Mutating a minibinder against the methylase UbiE

The target is the ubiquinone/menaquinone biosynthesis C-methylase UbiE from Streptomycetaceae.

Target sequence: MPLTSKSLPEYWNTYKPHKGEGEPPPPAVDSFEWTQYPGHGPGADFLREPRTALELGSAEGKEAYFLARRGVEVTAVDFSPAQVARARLWWEGTPGLSFVNAEACEYLASTATTYDAVYSRWGAAWFTDPAVLVPLVARRLSPRGLLALSQAEPIDGFYGPQAMYGNGLSGRRLPVLRWSYSPEMWTELLAKSGFTDIDAYVLPAPEPDNVGTLMVRAHAPAKRRSRQAPRRRVQDLPRQAEPPAG

Starting binder sequence: MKIKLLPEIKDKKKDYSVKIYIPNVEVDDEKDLRRKINMLTKLEAIMNNIDYDDLEFEILSVS

Folding the sequences together gives this model.
């Protein structure tokens, strides 16, 4: 399908077009894929072992379903009403799996829920300003939680926002925006937002000369300043070591 | 050198065309610019499930 730059919601509704009420059968789900190449790269183990997870830009929900089948409590957020409707039908009755039709930053800003892992697989983290997204994710991660994402490898020298338009530049009202950051730019932004243990790199394509995959993972600190915590535990206080007071 | 770049990527066989405005491009020379736009074209091929060999590009503006 051709890309158009009319508006973000309209673009994503047609990205994987499907008929209205007639649903194709769900795909066989036998892997969690981070890259555009089947069987390439790490699997779900990149997320470690979260109890709870949030997917940003879940599309038809394949990765979210993979995790939920394995006991993870998963919330999957997608901007497209059509994608959410299909995912709900495909994965109906899956314990611990919920689909939400929302814009990623709006969801993160409005929810009170925290997650052990927040991840985006070629999803919202590519089409959202990282400077806006990353602080919002940091607020929704539990202590020692992680953010993980994948998207196309950045093209050297082509950094920052890119505005994509369909047929014809003039007269288009809303572009499709995507952001291209180098591993170094991701690392700097994540560090400024309080993340540690940051791992950002390009995973090369299996074939030379093909587009590789940017991989990013970073961890929230073990302790966090509570803003809505009901009761603080003693382990949340500054130090357990008690020097003698004078 | 920073430039503002507007490539257009088209499919010879399908009704597909995209213009991509990139406001902060750093390239060494024309050969480097072409190489980077070829990478961008490969990305669009993957994103749209189009054969890379069916795509071509034209640089609409540089400033």
């Amino acid at each position: 399908m051709p890309l158009t730059s009319k508006s973000l919601p309209e673009y994503w509704n047609t990205y994987k077009p499907h008929k209205g009420e007639g649903e194709p059968p769900p795909p066989a789900v036998d892997s969690f894929e981070w890259t555009q190449y089947p069987g390439h790269g790490p699997g779900a183990d990149f997320l470690r072992e979260p109890r709870t997870a949030l997917e940003l830009g879940s599309a038809e929900g394949k990765e979210a379903y993979f995790l939920a089948r394995r006991g993870v409590e998963v919330t999957a957020v997608d901007f497209s009403p059509a994608q959410v409707a299909r995912a709900r039908l495909w994965w109906e009755g899956t314990p611990g799996l919920s689909f939400v039709n929302a814009e990623a930053c709006e969801y993160l800003a409005s929810t009170a829920t925290t997650y052990d892992a927040v991840y985006s697989r070629w999803g919202a983290a590519w089409f959202t300003d990282p400077a806006v997204l990353v602080p919002l994710v940091a607020r929704r991660l539990s202590p020692r939680g992680l953010l993980a994402l994948s998207q196309a490898e950045p093209i050297d020298g082509f950094y920052g926002p890119q505005a994509m338009y369909g047929n014809g530049l003039s007269g288009r009202r809303l572009p499709v925006l995507r952001w291209s950051y180098s591993p170094e730019m991701w690392t700097e932004l994540l560090a400024k937002s309080g993340f540690t243990d940051i791992d950002a790199y390009v995973l090369p394509a299996p074939e030379p000369d093909n587009v590789g995959t940017l991989m990013v993972r970073a961890h929230a600190p073990a302790k966090r300043r509570s803003r809505q915590a009901p009761r603080r535990r003693v382990q949340d206080l500054p130090r357990q070591a008690e020097p003698p007071a004078g | 050198m920073k430039i503002k770049l507007l490539p257009e990527i088209k499919d010879k066989k399908k009704d597909y065309s995209v213009k991509i405005y990139i406001p902060n491009v750093e390239v060494d020379d024309e050969k480097d610019l072409r190489r980077k736009i070829n990478m961008l074209t490969k990305l669009e091929a993957i994103m749209n499930n189009i054969d890379y060999d069916d795509l071509e590009f034209e640089i609409l503006s540089v400033s």

All structures, and all verdicts on whether binding rises, falls or holds, are computed rather than measured.

Does mutating binder isoleucine 20 to threonine reduce binding to the target? Ile20, in the binder's second strand, rests against target Met164.

Prediction: No, it increases it, and this mutant becomes the working design. Thr20, branched like isoleucine but smaller and more polar, still meets target Met164, while binder Asn49 gains contact with target Lys19. The local contacts do not explain the gain.

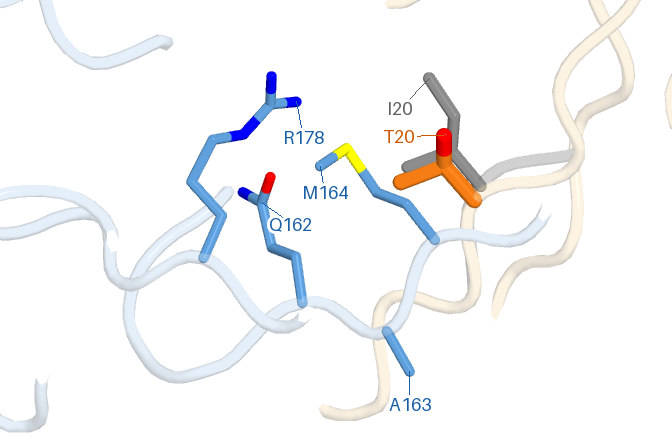
Isoleucine 20 to threonine, with the old side chain gray, the new one orange, and target Gln162, Ala163, Met164 and Arg178 blue. Dashes in these pictures mark polar contacts in a single prediction; only those that persist from model to model count as bonds in the text.

Does mutating binder serine 17 to tyrosine, valine 25 to asparagine and glutamate 44 to leucine weaken or strengthen binding? Ser17, in the second strand, hydrogen-bonds to target Asn167 and Arg173. Val25, in the third, touches target Phe158, and Glu44, in the helix, forms a salt bridge with target Arg178.

Prediction: It weakens it greatly. Tyr17 keeps target Asn167 but loses Arg173, Asn25 stays against target Phe158 and bonds to Gln162, and Leu44 trades the salt bridge for contact with target Met164. Depriving target Arg178 of its polar partner may be costly, though no mutation can be singled out.

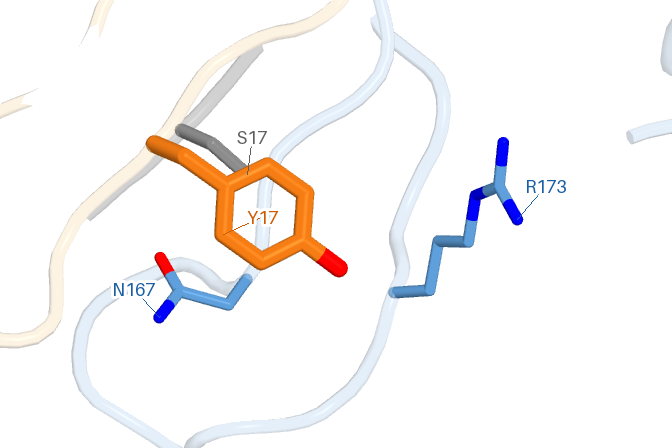
Serine 17 to tyrosine, with target Asn167 and Arg173.

Can you tell me if mutating binder tyrosine 16 to valine, isoleucine 37 to tyrosine and glutamate 44 to tyrosine compromises binding? Tyr16, in the second strand, lies against target Gly168. In the helix, Ile37 grazes target Phe158 and Glu44 pairs with target Arg178.

Prediction: Yes, severely. Val16 and Tyr37 find no steady partner, and Tyr44 meets target Met164 instead of Arg178. The binder shifts, losing backbone bonds to target Asn167 and its Leu5 contact with target Phe158. The lost salt bridge and disturbed strand pairing may both contribute.

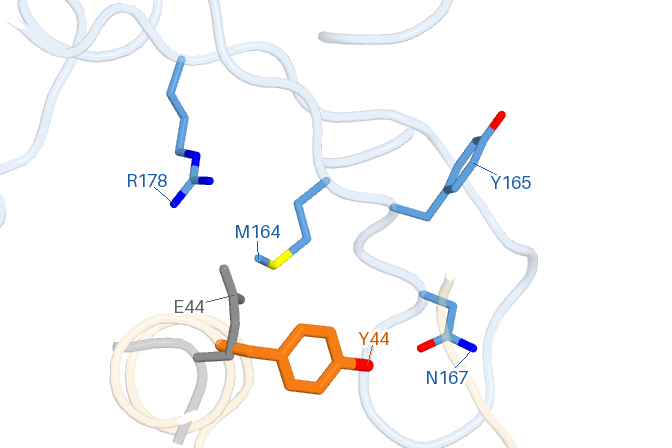
Glutamate 44 to tyrosine, with target Met164, Tyr165, Asn167 and Arg178.

Does mutating binder aspartate 11 to histidine, threonine 20 back to isoleucine and valine 25 to alanine reduce binding? Asp11, in the first strand, has no steady target contact, while Thr20 touches target Met164 and Val25 touches target Phe158.

Prediction: No, it increases it, and all three mutations enter the working design. His11 likewise makes no steady contact, and Ile20 and Ala25 keep their predecessors' partners. Binder Tyr16, Val18 and Glu26 now lean on target Leu169, Met164 and Gly157, respectively, although contacts with target Arg173 and Gly166 disappear. The smaller alanine may let the strands settle differently, but its effect is not isolated.

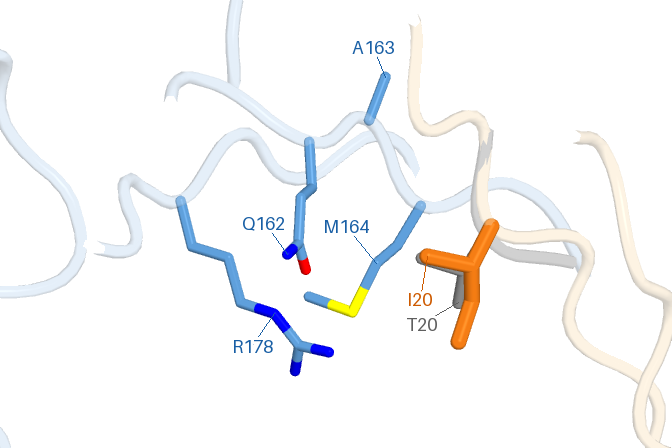
Threonine 20 to isoleucine, with target Gln162, Ala163, Met164 and Arg178.

Does mutating binder leucine 43 to lysine weaken or strengthen binding? This helix residue nestles against target Trp126 and Ala152.

Prediction: Neither; binding is steady, and the working design keeps leucine. Lys43 leaves target Trp126, runs along Ala152, Ile155 and Val211, and hydrogen-bonds to the target backbone at Glu153. Its hydrocarbon stem probably stands in for leucine while its charged tip finds a polar partner.

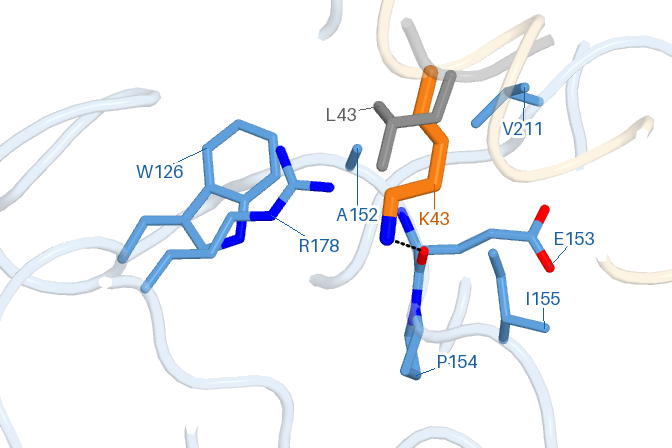
Leucine 43 to lysine, with target Trp126, Ala152, Glu153, Pro154, Ile155, Arg178 and Val211.

Can you tell me if mutating binder tyrosine 16 to phenylalanine compromises binding? Tyr16 lies against a target loop at Gly168 and Leu169.

Prediction: No, binding is intact, though the mutation is not kept. Phe16 gives up those contacts and only brushes target Asn167, suggesting that neither the tyrosine hydroxyl nor its fit against the loop is essential.

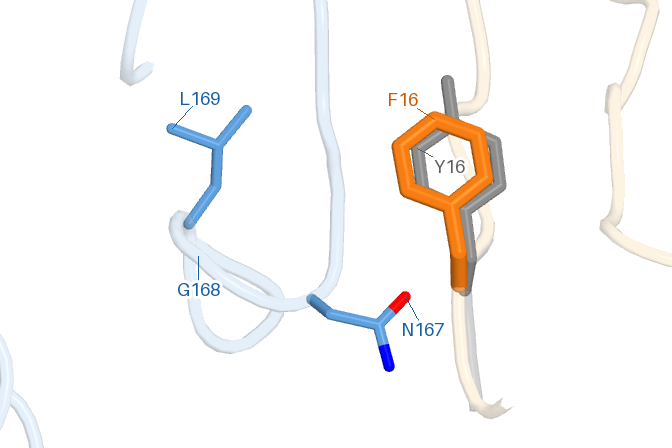
Tyrosine 16 to phenylalanine, with target Asn167, Gly168 and Leu169.

Does mutating binder tyrosine 16 to leucine reduce binding? This replaces the aromatic ring beside target Gly168 and Leu169.

Prediction: No, binding holds, and the working design is unchanged. Leu16 still reaches target Leu169. Binder Ser17 loses its backbone pairing with target Asn167, while binder Asn48 gains hydrogen bonds to target Ser170 and Arg172, perhaps in compensation. A ring seems unnecessary here.

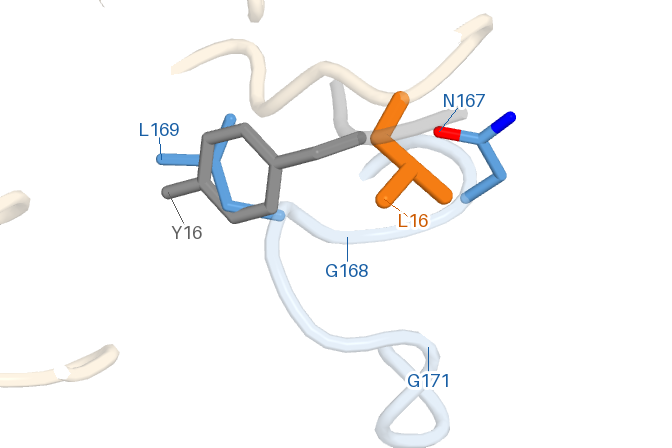
Tyrosine 16 to leucine, with target Asn167, Gly168, Leu169 and Gly171.

Does mutating binder glutamate 26 to methionine weaken or strengthen binding? Glu26, in the third strand, touches target Gly157 and shares a backbone hydrogen bond with it.

Prediction: Neither; it stays about level, and glutamate is retained. Met26 makes the same contacts, probably because a bond between backbones depends little on side-chain charge.

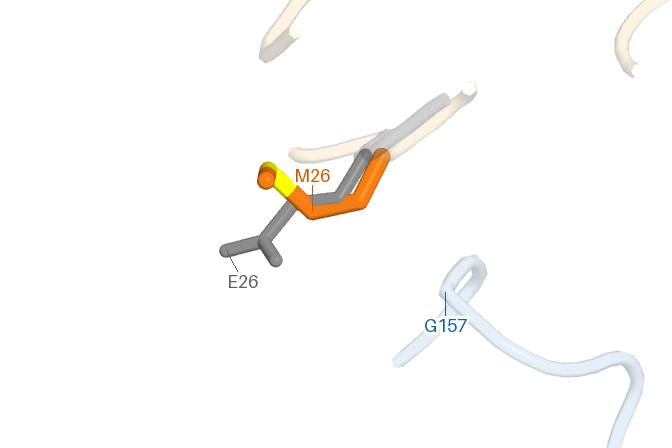
Glutamate 26 to methionine, with target Gly157.

Can you tell me if mutating binder aspartate 15 to threonine, serine 17 to threonine and alanine 25 to glutamine compromises binding? Asp15, in a loop, hydrogen-bonds to target Asn167. Ser17 pairs with the target backbone at Asn167 and Gly168, and Ala25 touches target Phe158.

Prediction: Yes, binding is badly compromised. The mutant cannot be placed reliably on the target, so there are no contacts to explain the loss. Crowding near target Asn167 or Phe158 is only a guess.

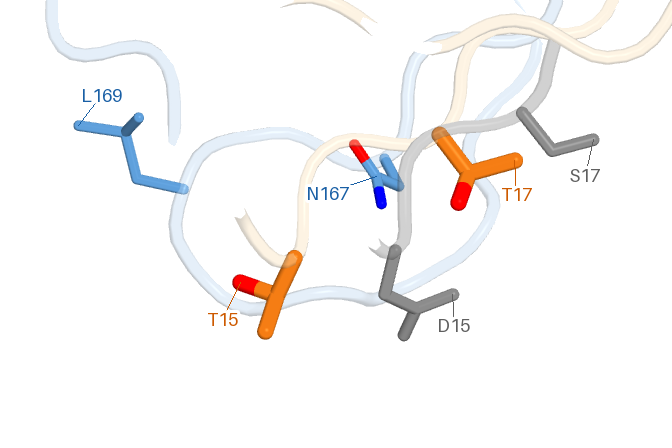
Serine 17 to threonine and aspartate 15 to threonine, with target Asn167 and Leu169.

Does mutating binder tyrosine 16 to glutamate, asparagine 24 to tyrosine and lysine 36 to leucine reduce binding? Tyr16 meets target Gly168 and Leu169, and Asn24, in a loop, skims target Gly157 and Tyr159. From the helix, Lys36 lies across target Ile155, Asp156 and Phe158, forming a salt bridge with Asp156 and a hydrogen bond to its backbone.

Prediction: Yes, it reduces it. Glu16 touches target Leu169 and bonds to the backbone of Ser170, while Tyr24 makes only glancing contact. Leu36 keeps lysine's neighbors but cannot make its polar bonds to target Asp156. That is a plausible cause, although the mutations come together and binder Ser17 also loses its backbone pairing with target Asn167.

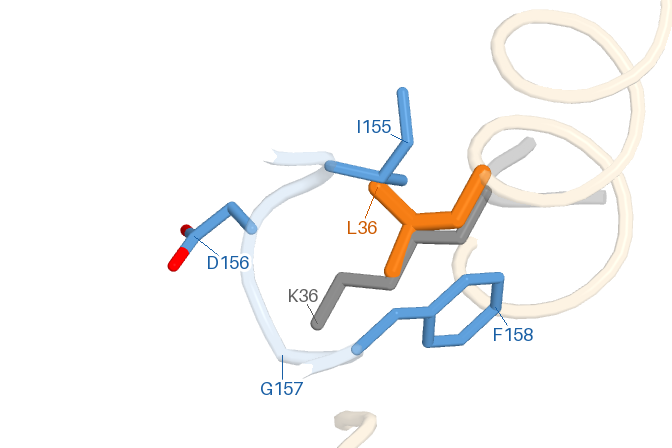
Lysine 36 to leucine, with target Ile155, Asp156, Gly157 and Phe158.

Does mutating binder valine 18 to serine weaken or strengthen binding? Val18, in the second strand, sits against target Met164 and Leu174.

Prediction: Neither; binding is steady, and valine stays. Ser18 only grazes target Tyr165, Leu169 and Leu174, while binder Leu6 and Val27 pick up target Met1 and Phe158, respectively. Valine's nonpolar contacts may be minor, or these gains may offset their loss.

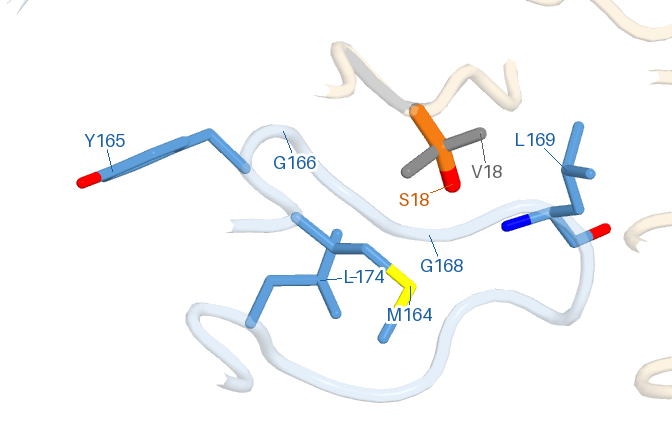
Valine 18 to serine, with target Met164, Tyr165, Gly166, Gly168, Leu169 and Leu174.

Can you tell me if mutating binder leucine 5 to phenylalanine compromises binding? Leu5 reaches from the first strand to target Phe158.

Prediction: Yes, binding is compromised. Phe5 still touches target Phe158, and binder Asn48 gains a hydrogen bond to target Arg172, so the contacts do not explain the drop. The larger, rigid ring may fit poorly among the binder side chains already surrounding target Phe158.

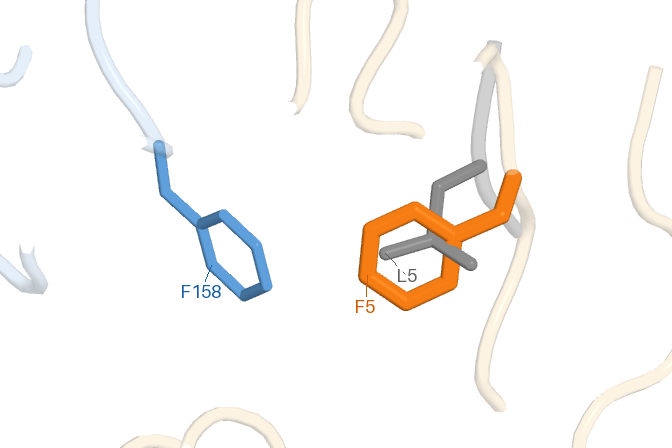
Leucine 5 to phenylalanine, with target Phe158.

Does mutating binder isoleucine 46 to valine reduce binding? Ile46, in the helix, contacts target Gln36 and Val211.

Prediction: No, binding holds, though the working design keeps isoleucine. One carbon smaller, Val46 retains target Gln36 but no longer reaches Val211, a contact that apparently contributes little.

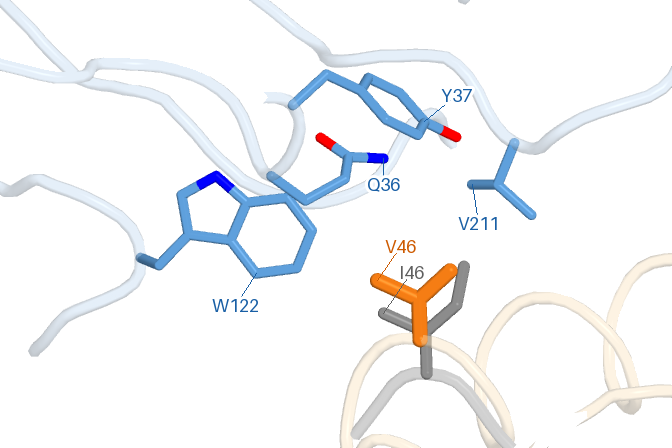
Isoleucine 46 to valine, with target Gln36, Tyr37, Trp122 and Val211.

Does mutating binder isoleucine 22 to methionine, valine 27 to leucine and glutamate 44 to phenylalanine weaken or strengthen binding? Ile22, in the second strand, touches target Phe158 and Gln162. Val27, in the third, brushes target Phe158, and Glu44 pairs with target Arg178.

Prediction: It weakens it greatly. Met22 keeps isoleucine's partners, but Leu27 and Phe44 make no steady target contact. Losing the bond to target Arg178 is again a likely contributor, though the other mutations may share the blame.

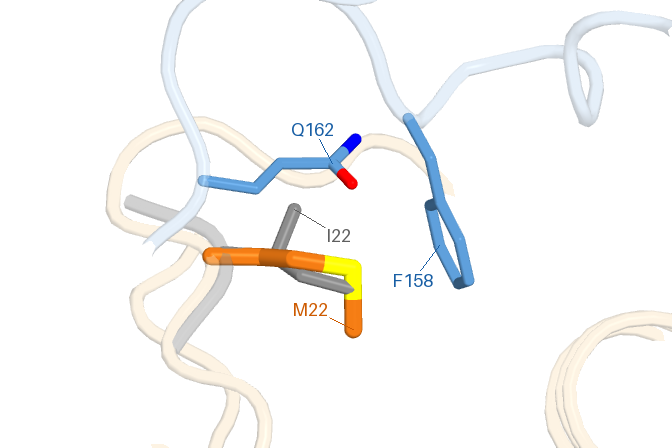
Isoleucine 22 to methionine, with target Phe158 and Gln162.

Can you tell me if mutating binder glutamate 44 to glutamine compromises binding? Glu44 supplies the negative charge in the salt bridge with target Arg178.

Prediction: No, binding is intact, and the working design stays as it is. Gln44 hydrogen-bonds to target Arg178, and binder Met47 exchanges target Trp122 for Met164. A polar partner for the arginine seems to suffice without a charge. Leucine, tyrosine and phenylalanine make no such bond here, and each appears in a mutant predicted to bind far worse, though always alongside other mutations.

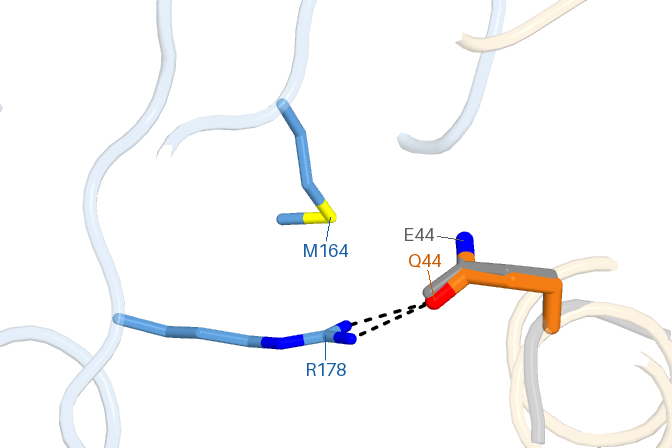
Glutamate 44 to glutamine, with target Met164 and Arg178.

The best design overall is the fourth mutant, predicted to bind far better than the start and with a confidently modelled interface. With isoleucine restored at position 20, it differs from the start only by aspartate 11 to histidine and valine 25 to alanine, whose separate contributions are unknown.

Final binder sequence: MKIKLLPEIKHKKKDYSVKIYIPNAEVDDEKDLRRKINMLTKLEAIMNNIDYDDLEFEILSVS

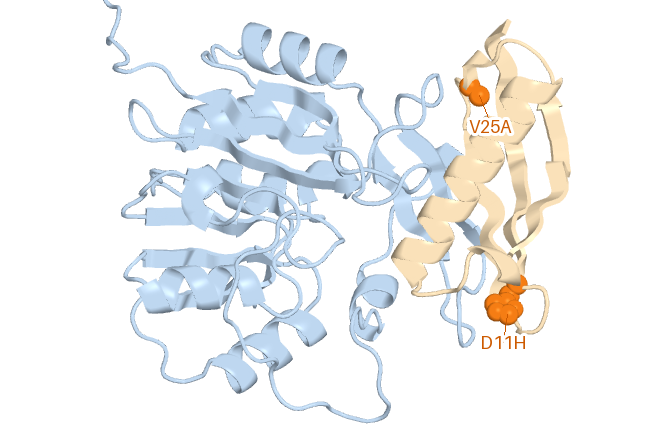
The whole final complex, with the target pale blue, the binder pale orange and the side chains that differ from the start as orange spheres.

What does this target want from a binder? The predictions favor strands that pair with its backbone: binder residues 17, 19 and 21 along the target stretch from Ala163 to Gly168, and binder residue 26 at target Gly157. Around target Phe158 they favor modest nonpolar side chains, namely binder Leu5, Ile22 and Ala25, the last in company with His11. On the binder helix they favor lysine at 36 for target Asp156, glutamate or glutamine at 44 for target Arg178, and hydrocarbon surface at 39, 40, 43 and 47 facing target Ile155, Ala152, Trp126 and Trp122.

Binder positions 16, 18, 26, 43 and 46 tolerate the single mutations tried, with no predicted gain. The predictions argue against phenylalanine at 5 and, less certainly because the mutations come in groups, against leucine at 36, leucine or an aromatic ring at 44, and threonines at 15 and 17 combined with glutamine at 25.